Biochemist: The target is Sjogrens syndrome scleroderma autoantigen 1 from a Nitrososphaerales archaeon: MAEVKKDKMGDAAKLIRKGAILLKEVCPKCGGLQVRYKNRSLCVNCDDLSDLVSIERVSLEGGVPASLGDIALDKIQRLSDALSKEEDVEKQASIARLILIYMEIIEKMKKA

The starting antibody Fv is: VH: EVQLVESGGGLVQPGGSLRLSCAASGFFVYFSSMHWVRQAPGKGLEWVASIKPALDRTYYADSVKGRFTISADTSKNTAYLQMNSLRAEDTAVYYCARMSYNMRSTYWGQGTLVTVSS VL: DIQMTQSPSSLSASVGDRVTITCRASQSISSYLAWYQQKPGKAPKLLIYSASSLASGVPSRFSGSRSGTDFTLTISSLQPEDFATYYCQQYLGYPYTFGQGTKVEIK

In silico complex, binder last:
Amino acid sequence: MAEVKKDKMGDAAKLIRKGAILLKEVCPKCGGLQVRYKNRSLCVNCDDLSDLVSIERVSLEGGVPASLGDIALDKIQRLSDALSKEEDVEKQASIARLILIYMEIIEKMKKA
Amino acid sequence: EVQLVESGGGLVQPGGSLRLSCAASGFFVYFSSMHWVRQAPGKGLEWVASIKPALDRTYYADSVKGRFTISADTSKNTAYLQMNSLRAEDTAVYYCARMSYNMRSTYWGQGTLVTVSS
Amino acid sequence: DIQMTQSPSSLSASVGDRVTITCRASQSISSYLAWYQQKPGKAPKLLIYSASSLASGVPSRFSGSRSGTDFTLTISSLQPEDFATYYCQQYLGYPYTFGQGTKVEIK
Repeated sequence: MAEVKKDKMGDAAKLIRKGAILLKEVCPKCGGLQVRYKNRSLCVNCDDLSDLVSIERVSLEGGVPASLGDIALDKIQRLSDALSKEEDVEKQASIARLILIYMEIIEKMKKA
Repeated sequence: EVQLVESGGGLVQPGGSLRLSCAASGFFVYFSSMHWVRQAPGKGLEWVASIKPALDRTYYADSVKGRFTISADTSKNTAYLQMNSLRAEDTAVYYCARMSYNMRSTYWGQGTLVTVSS
Repeated sequence: DIQMTQSPSSLSASVGDRVTITCRASQSISSYLAWYQQKPGKAPKLLIYSASSLASGVPSRFSGSRSGTDFTLTISSLQPEDFATYYCQQYLGYPYTFGQGTKVEIK
């Protein structure tokens, strides 16, 4: 099974959106996912993809209508208001759990 | 009740600096997309800068990159626009706005006037 | 950058008139377009989002439509409080860009 390190997942996704082709063979060094992009075979973990992904089409980068991060921000805002008004302890717990889930999504979207 | 109140505008000489504040209530700035939009006298609207504090993301119009810095202080629930190296063409009413990703939840402050003149 | 070309720059109309304002994007923006109303000395007020969705509290005489990269704001029967300047804004991506505005004046 090909591996993609968490800190490389965003760059790998960007490269695939730019037309990189997934390769069947895993990286012999780390077992990671390999792609072919512009006649280069690259390991998404071992190779530095930053210069390849930095030239994104401006409209596509700025044109992603809603990222999961943006949705999570909006949901946390609404849930926080609901939590402040909710007096039933069981409903409070449910709201708080949803907030935590969305906060985890935000942390993953930071690539941290 | 959502409120946005801008402050810090005034008269400044070219090359000078000002810091605008946008004090927010009724929502958390940390979990928001906050924007500055300006309007020169008698002219249209121009987006200036945005911040998403929870995502550690900032965005700037080309006309202000390197001169303006948007920031947020979550303990004060306030967004800021630090404006350096001001030029006459920066003269405008500066609005602070909160815009949700789908624009359904959009709020504006009253605006603060910045005049850059000798 | 996505350019928003708004027309007309100004128009004169009477109460009761049907008013149409158009906005053209320089490239596809899907339906990520908003319409604002602005009165002198006031902040802009959102009228329409997602090209055709009416914002909360906005009278039903306002409507928006899209045909490709052409967007239209329509006021079906102009009221005295509708004399204002109207702006379109794309929010597909940064930099967010506005049309230059359309001033609607009393005839």

Structural biologist: The structures and the effects of every substitution are computed predictions, not measurements.

Biochemist: With each chain numbered sequentially, the first trial is VH L55P + VH Y101I + VL Y94F. Does it weaken or strengthen association with the target?

Structural biologist: It weakens the predicted association greatly. Originally, VH Leu55 rests against target Gly69, Leu73 and Ile106, VH Tyr101 covers target Ala66, Asp70, Ile71 and Asp74, and VL Tyr94 has no consistent partner. The variant cannot be placed reliably. Disturbing the VH contacts is a plausible cause, but no substitution is isolated.

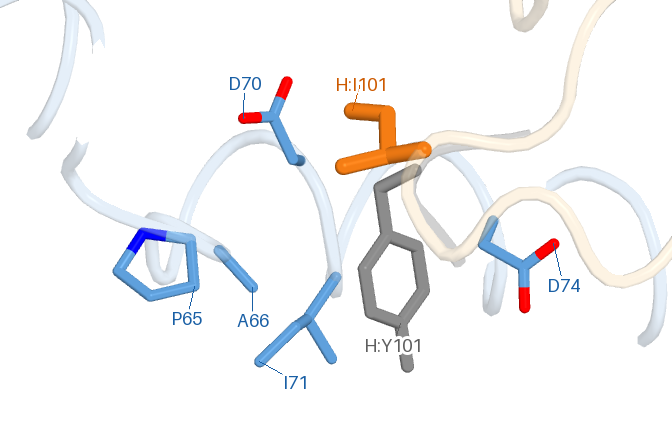
VH Y101I is overlaid on the earlier pose near target Ala66, Asp70, Ile71 and Asp74, with the old side chain gray, the new orange and target residues blue. Only one of the repeated predictions is pictured each time, with dashes for its possible hydrogen bonds; the discussion ignores those that don't recur across predictions.

Biochemist: Does VH F31Y make this a better binder?

Structural biologist: Yes, it is predicted to, and this variant becomes the parent sequence. VH Phe31 lies against target Ile76 and Gln77, with a backbone hydrogen bond to the latter. Tyrosine keeps all that and also reaches target Leu73 and Ile106, suggesting a fuller fit to this largely hydrophobic helical surface.

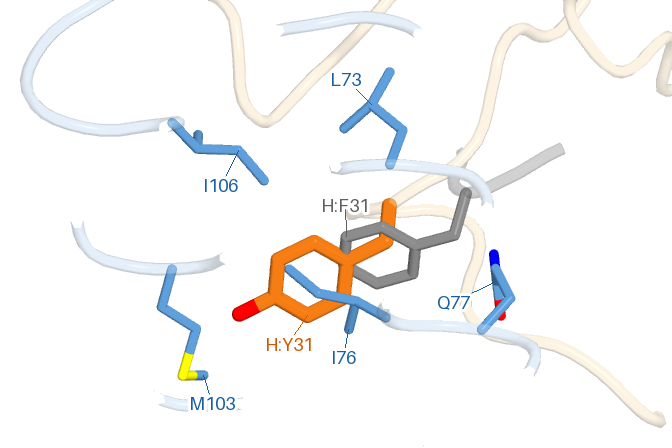
VH F31Y is shown with target Leu73, Ile76, Gln77, Met103 and Ile106.

Biochemist: Would VH R57Y count as affinity-maturing?

Structural biologist: No, it erodes predicted affinity and is dropped. VH Arg57 hydrogen-bonds to the backbone of target Met109, whereas tyrosine only grazes that residue. The rigid ring probably cannot position a donor as flexible arginine does.

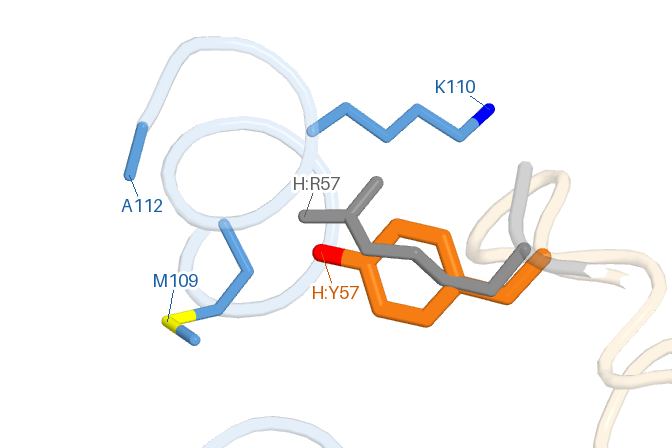
VH R57Y is shown beside target Met109, Lys110 and Ala112.

Biochemist: Can I order VH Y31F + VH D56I + VL L92R without worrying about losing binding?

Structural biologist: No, binding is expected to drop, so the parent sequence stays. In a shifted pose, VH Phe31 keeps tyrosine's partners and adds target Met103. VH Ile56 meets target Lys110, where aspartate had no stable contact, while VL Arg92 loses leucine's contact with target Val64. These mixed changes do not clearly explain the decline.

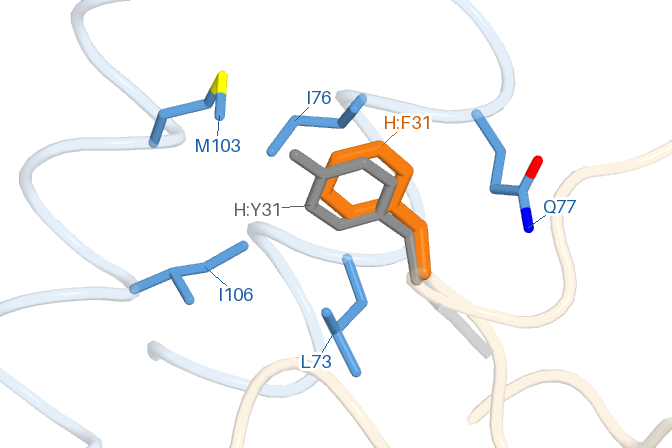
VH Y31F is shown near target Leu73, Ile76, Gln77, Met103 and Ile106, with the old binder overlaid on the new pose.

Biochemist: Tell me whether VH L55H gains or loses affinity.

Structural biologist: It loses a great deal of predicted affinity. VH Leu55 fits against target Gly69, Leu73 and Ile106, but with histidine no dependable binding arrangement emerges. I infer that this nonpolar patch suits leucine's shape and accommodates a polar ring poorly.

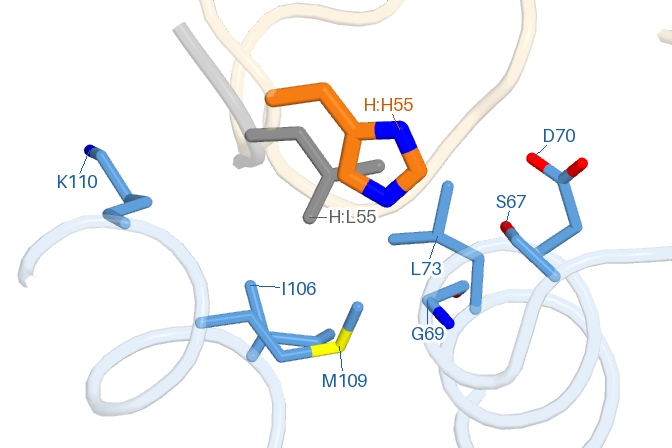
VH L55H is shown among target Gly69, Asp70, Leu73 and Ile106.

Biochemist: Is VH Y31A expected to increase affinity?

Structural biologist: No, a large decrease is expected. Alanine removes the ring that covers target Leu73, Ile76, Gln77 and Ile106, and the binder's placement becomes uncertain. Alanine could still offer a backbone hydrogen bond, so the side chain's bulk seems important.

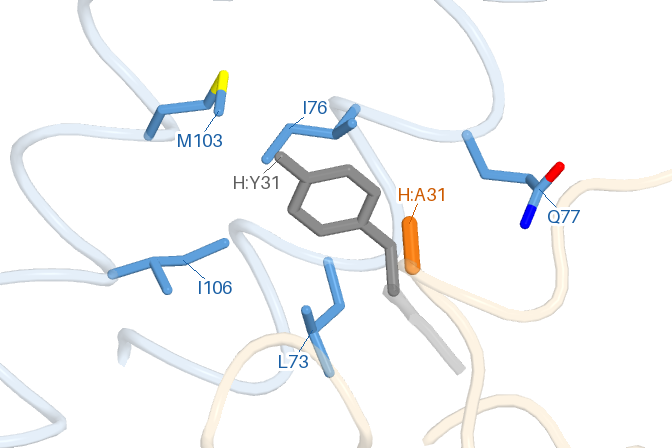
VH Y31A is shown facing target Leu73, Ile76, Gln77 and Ile106.

Biochemist: Does VH Y31H + VH S100H + VH S105T weaken or strengthen the association?

Structural biologist: It weakens it sharply in the prediction. In the parent sequence, VH Tyr31 covers the patch around target Ile76, VH Ser100 brushes target Asp74, and VH Ser105 has no regular partner. The variant has no trustworthy pose. Smaller, more polar histidine may replace the tyrosine poorly, though the other substitutions could contribute.

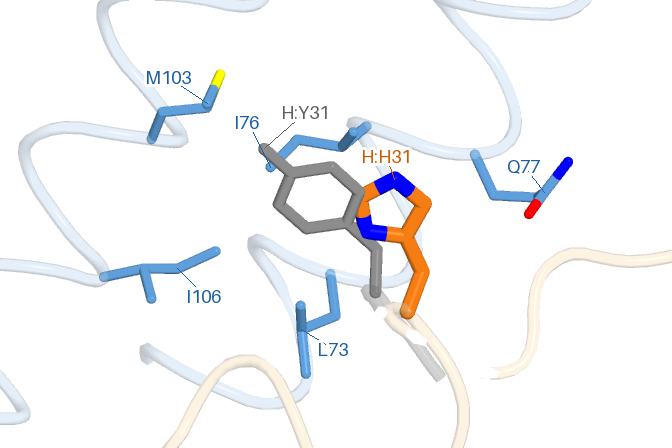
VH Y31H is shown with target Leu73, Ile76, Gln77 and Ile106.

Biochemist: Does VH A54S + VL Y32L + VL L92I make a better binder?

Structural biologist: No, predicted binding is about the same, and the parent sequence stands. VH Ala54 skims target Leu73, Ile106 and Lys110; serine gives a backbone hydrogen bond with that lysine. VL Leu32 loses tyrosine's contacts with target Gly63 and Val64, including a hydrogen bond, and VL Ile92 meets that valine more lightly than leucine did. Elsewhere, VH Asp56 reaches target Lys110, and VH Phe28 replaces VH Tyr31 in leaning on target Gln77. Gains and losses may cancel.

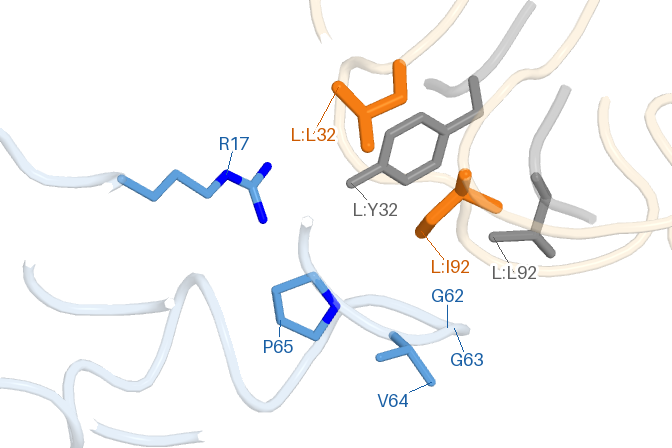
VL Y32L + VL L92I is shown near target Gly63, Val64 and Pro65.

Biochemist: Would VH Y101K + VL S30N + VL Y32L mature affinity?

Structural biologist: No, computed affinity erodes. The binder shifts, and VH Lys101 keeps tyrosine's contacts with target Ala66 and Asp70, loses Ile71, adds Leu60 and Val64, and makes a backbone hydrogen bond with Asp74. VL Asn30 loses serine's faint contact with target Gly63, and VL Leu32 touches target Val64 without tyrosine's hydrogen bond. Backbone bonds from VH Phe28 and Tyr31 to target Gln77 give way to one from VH Ser33. The VH Tyr101 ring may help set the pose, but this trial does not isolate it.

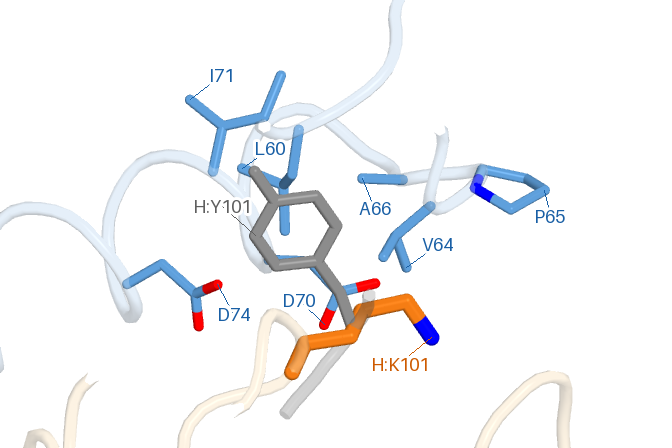
VH Y101K is shown with target Leu60, Val64, Ala66, Asp70, Ile71 and Asp74.

Biochemist: Can I order VH R98Y without risking binding?

Structural biologist: Yes, binding is predicted to improve, and it joins VH F31Y in the parent sequence. VH Arg98 presses against target Gln77, while tyrosine only brushes target Asp74 and Gln77. VH Ser105 gains a hydrogen bond to target Arg78, and VH Ser32 loses one to target Gln77. The contacts offer no clear explanation, though removing a positive charge in the vicinity of target Arg78 may help.

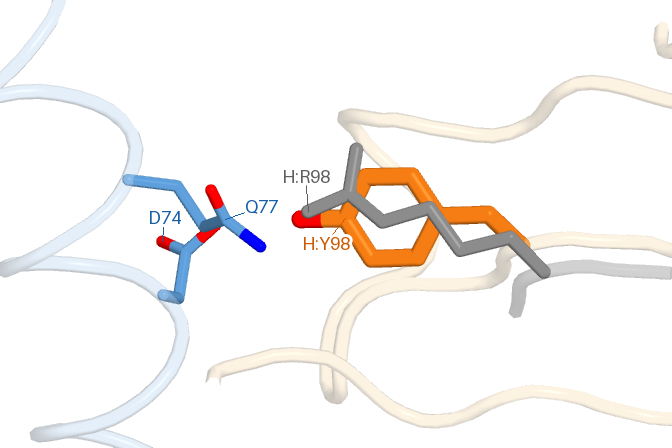
VH R98Y is shown beside target Asp74 and Gln77.

Biochemist: Tell me whether VL L92R gains or loses affinity.

Structural biologist: Neither; predicted affinity is essentially unchanged, and leucine stays. VL Leu92 lies against target loop residues Gly63 and Val64, whereas arginine just grazes the valine. A new hydrogen bond from VH Tyr30 to target Lys110 may compensate, or the loop contact may matter little.

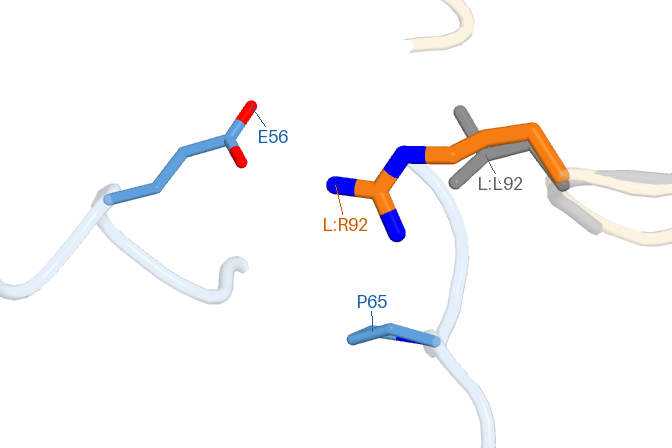
VL L92R is shown with target Glu56 and Pro65, with the old binder overlaid on the new pose.

Biochemist: Is VH F27M + VH Y98R + VL S30A expected to increase affinity?

Structural biologist: No, a decrease is expected. VH Met27 skims target Gln77 as phenylalanine did, and VL Ala30 comes lightly against target Glu61 and Gly62, where serine had no lasting contact. VH Arg98 and Ser32 regain their earlier contacts with target Gln77, while VH Ser105 loses its bond to target Arg78. Undoing VH R98Y plausibly contributes, although the other substitutions may too.

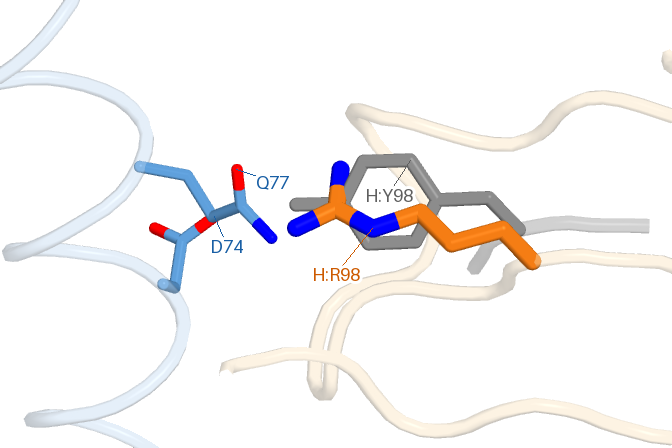
VH Y98R is shown next to target Asp74 and Gln77.

Biochemist: Does VH S105G weaken or strengthen the association?

Structural biologist: It does neither in the prediction, so serine stays. Glycine removes the hydrogen bond from VH Ser105 to target Arg78 and supplies no replacement. That bond therefore seems dispensable, and is unlikely to explain the benefit of VH Tyr98.

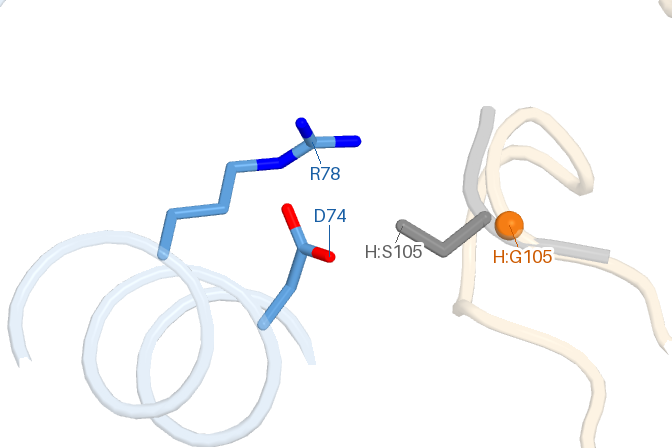
VH S105G is shown near target Asp74 and Arg78.

Biochemist: Does VL L92F make this a better binder?

Structural biologist: No, it is predicted to be no different, and is not kept. Phenylalanine gives up leucine's contacts with target Gly63 and Val64 without settling on others, suggesting that this position contributes little.

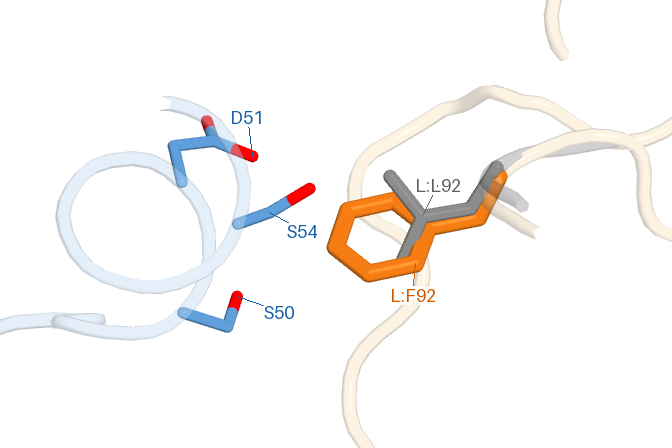
VL L92F is shown with target Ser50, Asp51 and Ser54, with the old binder overlaid on the new pose.

Biochemist: Would VH D56E + VH R104K + VH S105W be considered affinity-maturing?

Structural biologist: Yes, it matures predicted affinity, and all three enter the parent sequence. VH Asp56 hardly reaches target Lys110, but the longer glutamate lies along it and forms a salt bridge. VH Arg104 sits near the like-charged target Arg78, whereas lysine makes no persistent contact, possibly easing repulsion. VH Trp105 trades serine's hydrogen bond for packing against that arginine, a good partner for an aromatic ring. The pose shifts, and VH Tyr98 also hydrogen-bonds to target Arg78. No single substitution can take the credit.

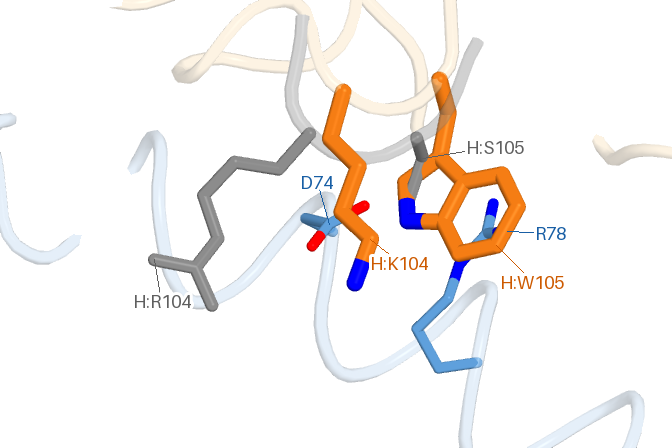
VH S105W + VH R104K is shown with target Asp74 and Arg78.

Biochemist: Can I order VL L92R on this parent sequence without losing binding?

Structural biologist: Yes, binding is expected to hold steady, though the substitution is not carried forward. Arginine loses leucine's slight contact with target Val64, and VH Tyr30 again gains a hydrogen bond to target Lys110.

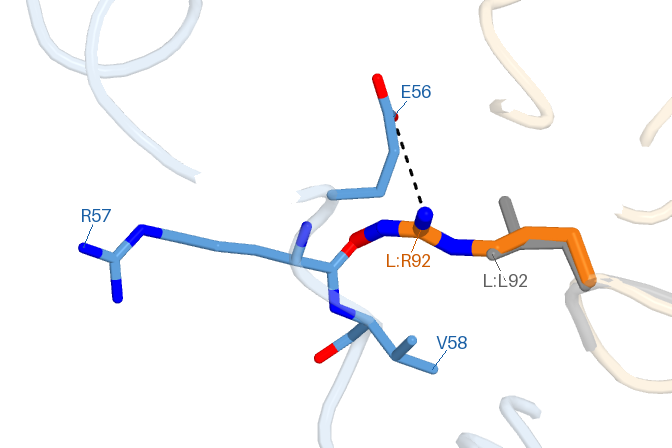
VL L92R is shown near target Glu56, Arg57 and Val58, with the old binder overlaid on the new pose.

Biochemist: Tell me whether VH Y30L gains or loses affinity.

Structural biologist: Neither; modelled affinity is about the same, and tyrosine stays. VH Tyr30 only brushes target Lys110, and leucine finds no consistent partner, so that contact appears marginal.

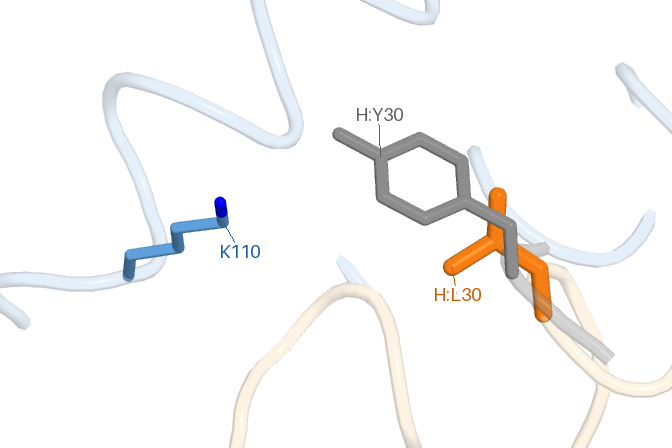
VH Y30L is shown beside target Lys110.

Biochemist: Which design is best overall?

Structural biologist: The one carrying VH F31Y + D56E + R98Y + R104K + S105W, with VL unchanged. Its predicted binding is far better than the starting design's, with moderate confidence in the interface. Its sequence is: VH: EVQLVESGGGLVQPGGSLRLSCAASGFFVYYSSMHWVRQAPGKGLEWVASIKPALERTYYADSVKGRFTISADTSKNTAYLQMNSLRAEDTAVYYCAYMSYNMKWTYWGQGTLVTVSS VL: DIQMTQSPSSLSASVGDRVTITCRASQSISSYLAWYQQKPGKAPKLLIYSASSLASGVPSRFSGSRSGTDFTLTISSLQPEDFATYYCQQYLGYPYTFGQGTKVEIK

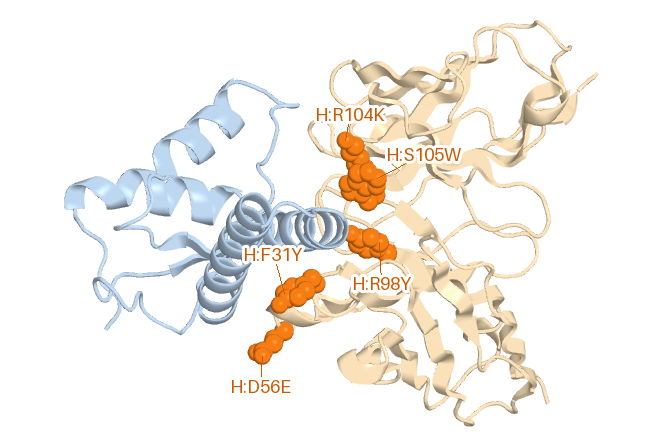
The final complex is shown with the target pale blue, the binder pale orange and side chains that differ from the start as orange spheres.

Biochemist: What does this target want from a binder?

Structural biologist: The predictions favor covering the hydrophobic patch around target Leu73, Ile76 and Ile106 with VH Leu55 and a large aromatic ring at VH 31, preferably tyrosine. Nearby, they favor VH Arg57 bonding to the target Met109 backbone, and VH Tyr98 near target Arg78. As a group, they also favor acidic VH Glu56 reaching target Lys110, aromatic VH Trp105 against target Arg78, and lysine at VH 104.

The best design retains contacts never tested alone: VH Tyr101 across target Ala66, Asp70, Ile71 and Asp74, the VH Lys52 salt bridge to target Asp70, and the VH Phe28 backbone bond to target Gln77. VH 30 and VL 92 tolerate the single substitutions tried. The predictions argue against alanine at VH 31, histidine at VH 55, tyrosine at VH 57 and arginine at VH 98, and, less certainly, against replacing VH Tyr101.